Student: The target is a NusG-like N-terminal domain-containing protein from Bacillota: MYVLQCISGKEADVQSEIFSQGYTARVPAAVRIERCGGRWLDRLRVLMPGYVFVDSPMHDDLYHSIKGVDGVIRWLDPGQPVPLYEDELAFIRCITPNNLPLLPLDIETEPCLKVREGPLAGLEHKVVSVDRRLRRIALCISVLGKEHTLTLSAQFN

The starting binder is a nanobody: EVQLQESGGGLVQAGGSLRLSCAASGRILILSTMGWFRQAPGKEREFVAEILLVGGRTYYADSVKGRFTISRDNAKNTVYLQMNSLKPEDTAVYYCAAIKLDGDDYAYWGQGTQVTVSS

The predicted pose of the binder on its target:
């Protein structure tokens, strides 16, 4: 699995184009519960703006085809595609089940923090913060050895 | 490149029912939300209803709650607006619209379909 940098806001367009060429790409996304004008609204948000994950074996045709896609800036690391570490790849697959967005998490806080079910069950150790007022949690992850924070919506028991 | 096509508009008597359809085509995988707006002559376009394409959550304008139902057919990439207990005040051009993934605003619009409710 390899990482593309793309223009922020073009992640889904890039993914759709990569799919049309017969390759697989993942864009981590989730339903976010957002407060707007005193109301709670659901919106679909990209978890890692400017990032697209190519889940195909690297070869010259793939490299050149993807480099020419509108909205692609570059392969990461600059100049050559670098594969994700095994644990990073496993996490990206975990949060993009069947290329579907994540639904809001179902969180228990008593006696301890637990994700009841879904792809993040058993990954509570990645949680770095909880915001019950905003109905959000933050996860710390790694991509090419660099730390990233993902914000997810949650329902608390 | 996303295209939205409305259908099902027409003339109906007050108290009657009508079902609008909106078919999405093109790069539909980039869409997060579909909805309906309406515009009566000499008035601003107003929100009617929306449905989130993941999870299926719906929202309605207060003026249509309990009378209108938005729904989706996943297999056909089609969103419906079932309009019951129609009133002359519901007379308008009805527009299908969509929000892109990570978008805040409706960016894709159909051509509109006329709904006329006679008293």
């Amino acid at each position: 699995m390899y990482v593309l940098q793309c223009i922020s806001g073009k992640e889904a367009d890039v993914q759709s184009e990569i799919f049309s060429q017969g390759y697989t790409a993942r864009v981590p996304a989730a339903v976010r519960i957002e407060r707007c004008g005193g109301r709670w609204l659901d919106r679909l948000r990209v978890l890692m703006p400017g990032y697209v994950f190519v889940d195909s074996p690297m070869h010259d045709d793939l490299y050149h085809s993807i480099k020419g896609v509108d909205g692609v800036i570059r392969w990461l690391d600059p100049g050559q595609p670098v594969p994700l570490y095994e644990d990073e790849l496993a996490f990206i697959r975990c949060i993009t089940p069947n290329n579907l967005p994540l639904l809001p998490l179902d969180i228990e806080t008593e006696p301890c923090l637990k994700v009841r079910e879904g792809p993040l069950a058993g990954l509570e150790h990645k949680v770095v913060s909880v915001d019950r007022r905003l109905r959000r949690i933050a996860l710390c992850i790694s991509v090419l050895g660099k730390e990233h924070t993902l914000t997810l919506s949650a329902q608390f028991n | 490149e996303v295209q939205l096509q409305e259908s099902g508009g027409g003339l109906v008597q007050a108290g009657g029912s009508l079902r609008l359809s909106c078919a999405a085509s093109g790069r539909i995988l980039i869409l997060s939300t579909m909805g309906w707006f309406r515009q009566a002559p000499g008035k601003e376009r107003e929100f009617v209803a929306e449905i989130l394409l993941v999870g299926g959550r719906t929202y309605y304008a207060d003026s249509v709650k309990g009378r209108f139902t938005i729904s989706r057919d996943n297999a056909k990439n089609t969103v419906y607006l079932q309009m019951n207990s129609l009133k002359p005040e519901d007379t308008a051009v009805y527009y299908c619209a969509a929000i892109k993934l990570d978008g805040d605003d409706y960016a894709y619009w159909g051509q509109g379909t006329q709904v006329t409710v006679s008293s």

How does it sit?

Tutor: All structures and binding outcomes here are computed, with nothing measured. Numbering is sequential along each chain, with no antibody scheme. CDR1 meets the target helix around Ala12 and Asp13. CDR2 and CDR3 lie along the target strand from Leu41 to Val46, where binder Glu50 forms a salt bridge with target Arg43.

Student: What does I30F do? Binder Ile30 rests against target Ala12.

Tutor: Predicted affinity falls. Phe30 touches target Ala12 and Asp13, but binder Lys100 loses its hydrogen bond to target Gly9, and binder Leu101 leaves Ala12. The ring may displace CDR3. The starting design stays the parent until a variant beats it.

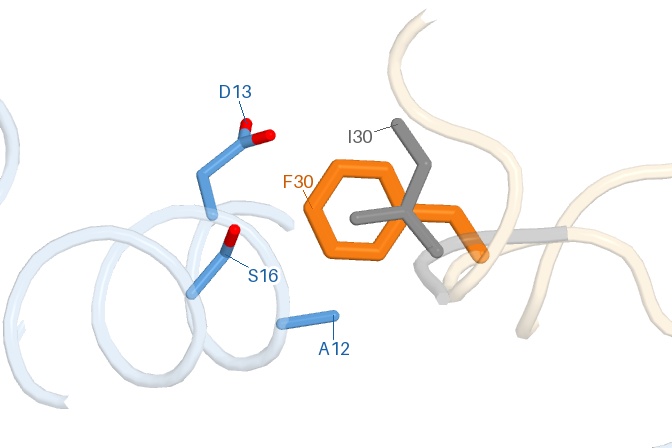
I30F beside target Ala12, Asp13 and Ser16, with the old side chain gray, the new one orange and target residues blue. In every panel, a dashed line is a polar contact in that particular model; some don't hold up in repeat predictions, and the text doesn't count them.

Student: And L101E? That leucine nestles among target Ala12, Leu44 and Val46.

Tutor: It comes out far behind in the prediction, with no reliable placement. Burying a charge in this hydrophobic patch is probably costly.

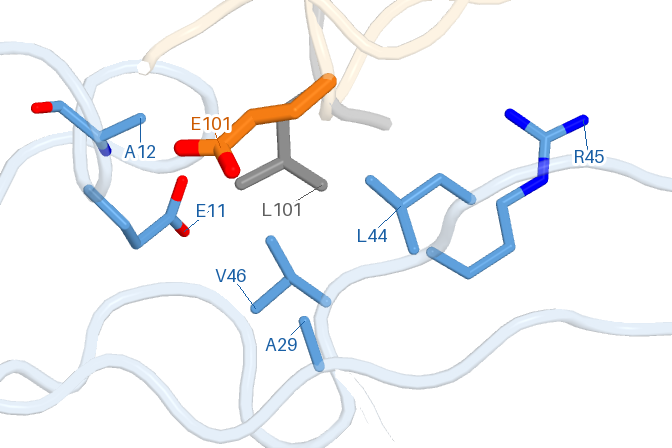
L101E overlaid on the parent's pose, near target Ala12, Leu44 and Val46.

Student: Binder Asp102 hydrogen-bonds with target Leu44, Arg45 and Val46, largely through backbone atoms. What about D102E?

Tutor: Predicted affinity falls sharply, and the pose is uncertain. The charge is unchanged, so the extra length may spoil a close fit against the strand.

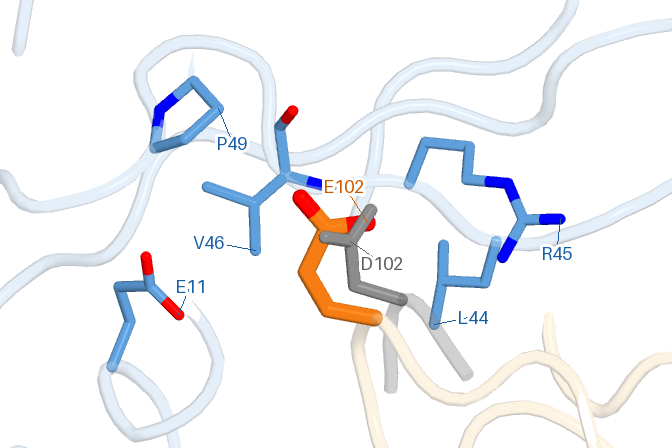
D102E with target Leu44, Arg45 and Val46.

Student: How do R27K, L52T and K100R fare together? Arg27 pairs with target Asp13 and Glu17, Leu52 touches target Val31, and Lys100 bonds to target Gly9 and Asp13.

Tutor: They land far behind in the prediction. Shorter reach at 27 or added polarity at 52 could matter, but there is no dependable pose, and no swap is isolated.

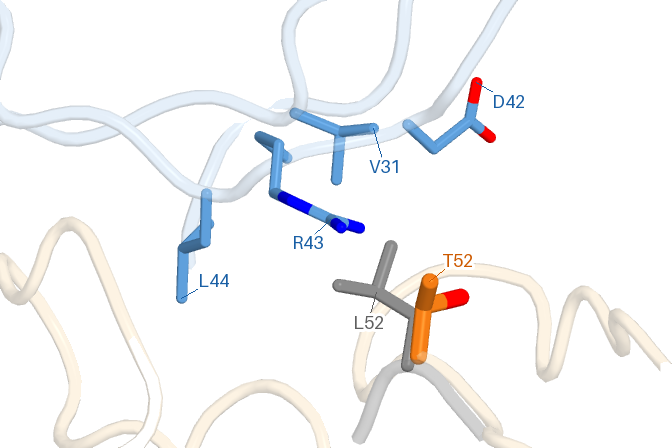
L52T overlaid on the parent's pose, near target Val31, Asp42 and Leu44.

Student: What about R27Q, Y59S and D104N? Besides Arg27's salt bridges, these involve Tyr59's contacts with target Leu41 and Asp42, and Asp104's salt bridge to target Arg45.

Tutor: Predicted affinity falls, leaving the placement unclear. Neutralizing the charges and removing the ring could each contribute.

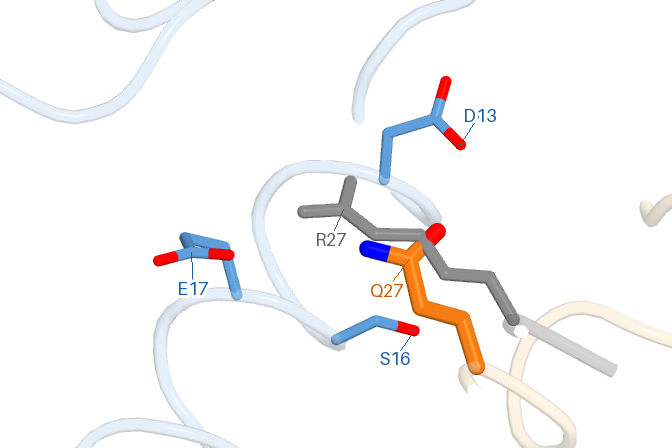
R27Q with target Asp13, Ser16 and Glu17.

Student: And S32T, R57A and Y59N? Ser32 touches target Leu44, Arg57 pairs with target Asp42, and Tyr59 hydrogen-bonds to that aspartate's backbone.

Tutor: This variant comes out far behind in the prediction. Its pose is unresolved, though the shorter CDR2 side chains plausibly give up their hold on the strand.

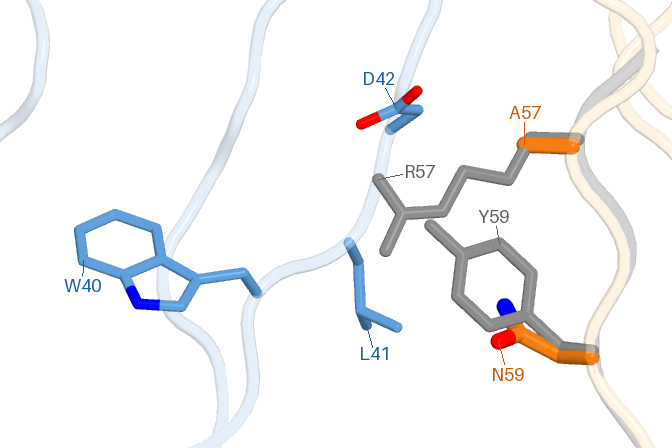
Y59N and R57A overlaid on the parent's pose, near target Trp40, Leu41 and Asp42.

Student: Back at binder Asp102, against target Leu44 through Val46, what does D102N do?

Tutor: Predicted affinity falls steeply, and no convincing pose emerges. Asparagine is similar in size, which suggests that the negative charge matters near target Arg45.

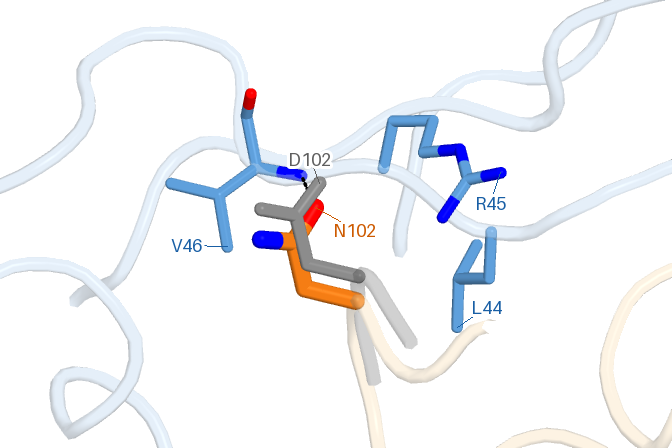
D102N with target Leu44, Arg45 and Val46.

Student: And D102R, at that same strand contact?

Tutor: It too is far behind in the prediction, without a trustworthy placement. A long, positive side chain may crowd the site and repel target Arg45.

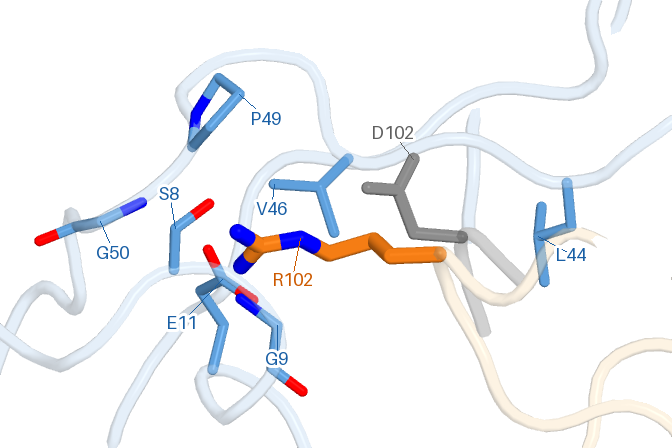
D102R overlaid on the parent's pose, near target Glu11, Leu44 and Val46.

Student: Suppose D102N comes with I28T and S32G? Ile28 has no consistent target contact, while Ser32 meets target Leu44.

Tutor: Predicted affinity falls, though less steeply. The binder shifts: Gly32 only grazes target Leu44, Asn102 keeps just target Val46, and binder Tyr59 loses its strand contacts. That looser hold may explain the fall, but not why it is milder than with D102N alone.

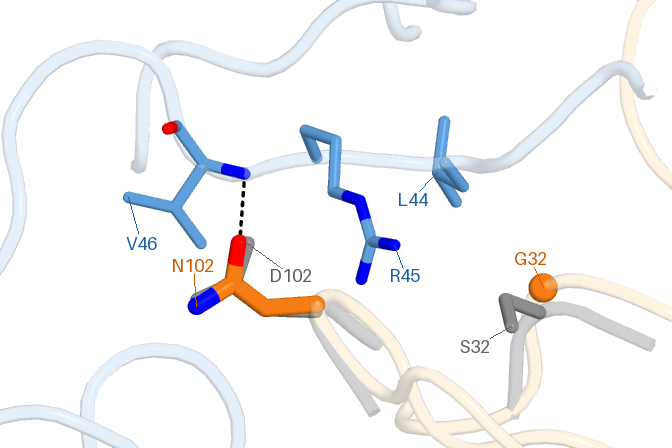
D102N and S32G with target Leu44, Arg45 and Val46.

Student: Binder Val54 sits against target Val31 and Pro101. What happens with V54F?

Tutor: The prediction puts it far behind and cannot place it reliably. Both side chains are hydrophobic, so the ring is probably too bulky.

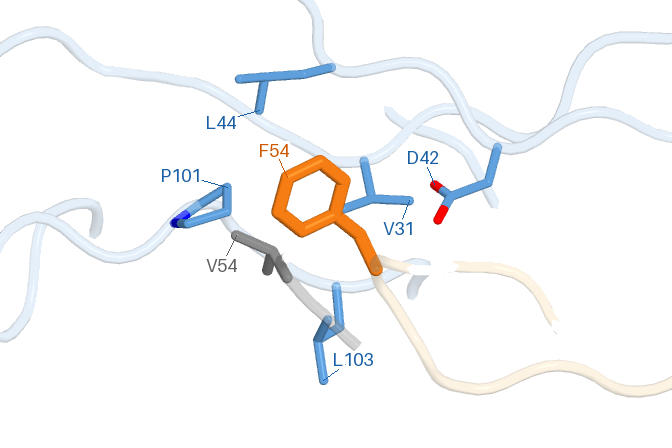
V54F with target Val31, Pro101 and Leu103.

Student: What about R57V, replacing the arginine that lies against target Asp42 and pairs with it?

Tutor: There is a large fall in predicted affinity, with the pose in doubt. Valine presumably lacks both the reach and the charge to engage that aspartate.

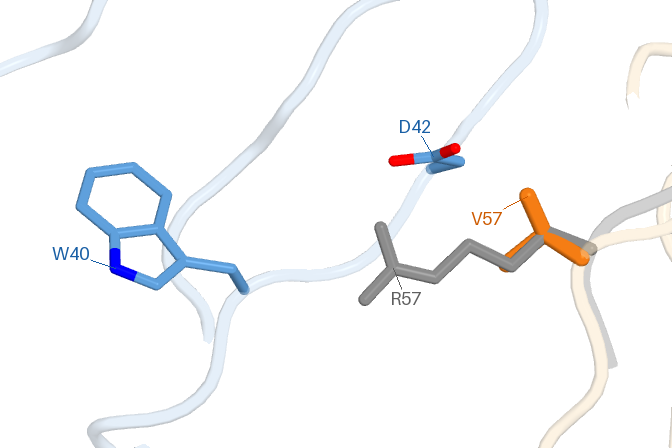
R57V overlaid on the parent's pose, near target Trp40 and Asp42.

Student: And L52W, G55L and Y59S? Leu52 meets target Val31, Gly55 brushes target Leu103, and Tyr59 covers target Leu41.

Tutor: Together they come out far behind in the prediction. With no clear pose, crowding at 52 and 55 and the missing tyrosine ring are only possible explanations.

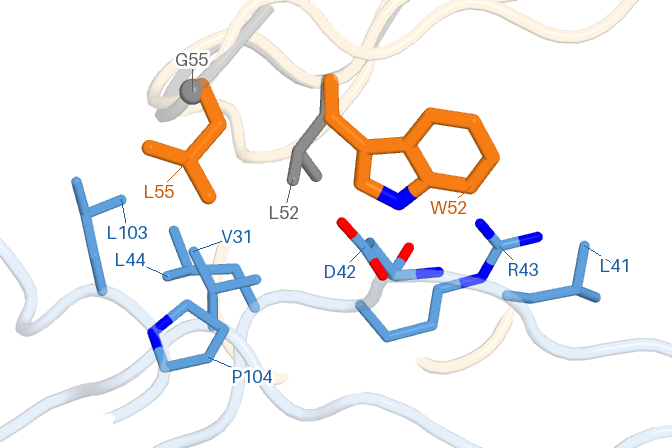
L52W and G55L overlaid on the parent's pose, near target Val31, Leu44 and Leu103.

Student: How about R27G, Y59S and K100F? Arg27 and Lys100 both pair with target Asp13, while Tyr59 lies on the strand.

Tutor: Predicted affinity falls a long way, and the placement is unsettled. Taking both positive partners from the acidic helix may hurt, although the tyrosine swap cannot be separated out.

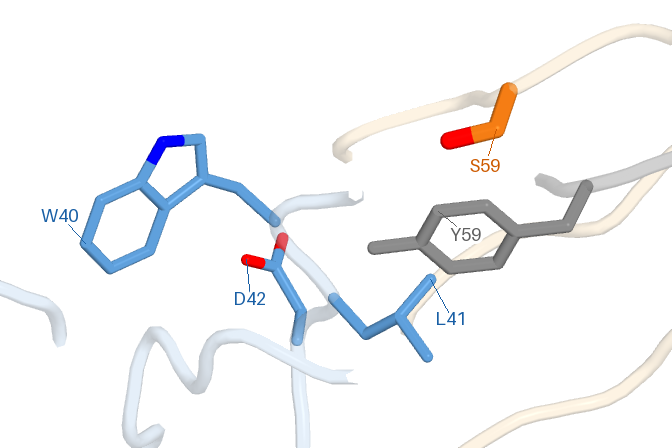
Y59S with target Trp40, Leu41 and Asp42.

Student: What does D104E do, where the aspartate pairs with target Arg45?

Tutor: It comes out behind in the prediction, with no firm pose. The charge remains, so the salt bridge may depend on side-chain length.

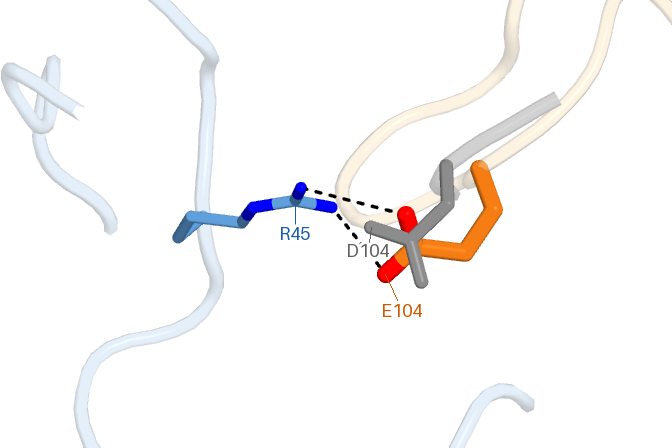
D104E with target Arg45.

Student: Binder Gly103 hydrogen-bonds to target Arg45 through its backbone. What about G103Q?

Tutor: Predicted affinity rises, making this the parent. Gln103 loses that bond and only skims Arg45. Binder Leu52 gains contact with target Asp42, while binder Asp104 approaches the like-charged target Glu34. These mixed changes don't clearly explain the gain.

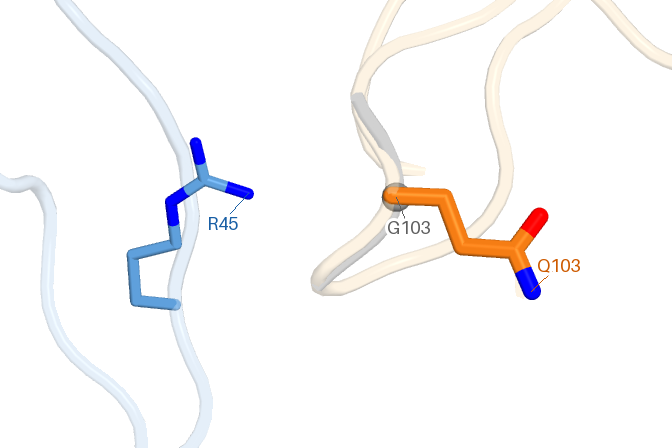
G103Q with target Arg45.

Student: And L52V, K100R and Q103G? Leu52 now touches target Val31 and Asp42, Lys100 bonds to target Gly9 and Asp13, and Gln103 skims target Arg45.

Tutor: This variant comes out ahead in the prediction and becomes the parent, with glycine restored. Gly103 regains its backbone bond, Val52 keeps target Asp42 but leaves Val31, and Arg100 preserves the lysine's bonds. Binder Arg27 adds contact with target Ser16, and binder Leu101 with target Ala29 and Arg45. The loops may settle more snugly, but no single swap can take the credit.

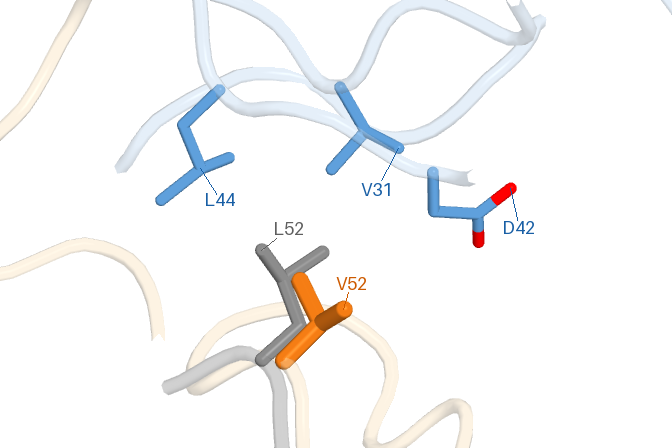
L52V with target Val31, Asp42 and Leu44.

Student: What about I30T? In this parent, Ile30 touches target Ala12 and Asp13.

Tutor: Predicted affinity rises, and the swap is kept. Thr30 holds both contacts, while binder Leu101 loses target Ala29. A smaller, polar side chain may suit the acidic helix, though the contacts alone don't account for the gain.

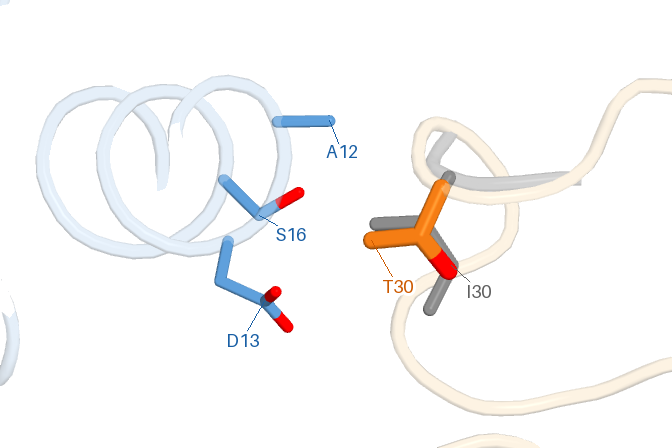
I30T with target Ala12, Asp13 and Ser16.

Student: Which design is best overall?

Tutor: The one carrying I30T, L52V and K100R, which is far ahead of the start in the prediction and has a confidently modelled interface: EVQLQESGGGLVQAGGSLRLSCAASGRILTLSTMGWFRQAPGKEREFVAEIVLVGGRTYYADSVKGRFTISRDNAKNTVYLQMNSLKPEDTAVYYCAAIRLDGDDYAYWGQGTQVTVSS

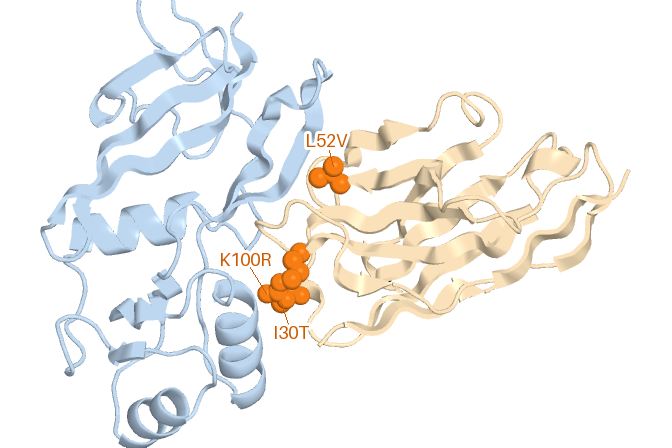
The final complex, with the target pale blue, the binder pale orange and side chains that differ from the start as orange spheres.

Student: So what does this target want from a binder?

Tutor: At the helix, the predictions favor positive side chains at binder positions 27 and 100, both facing target Asp13, with 27 also reaching target Glu17. Nearby at binder position 30, they prefer compact threonine.

Along the strand, they favor hydrophobic binder Leu101 against target Leu44 and Val46, and short, acidic binder Asp102 and Asp104 around target Arg45. Binder position 103 accepts glycine or glutamine.

In CDR2, they favor modest hydrophobic side chains at 52 and 54, and Arg57 beside target Asp42. Binder Tyr59 seems worth keeping against target Leu41, though it changes only in combined swaps.

The predictions argue against large rings at binder positions 30 and 54, a negative charge at 101, lengthening either CDR3 aspartate at 102 or 104, and removing the charge at 57 or 102.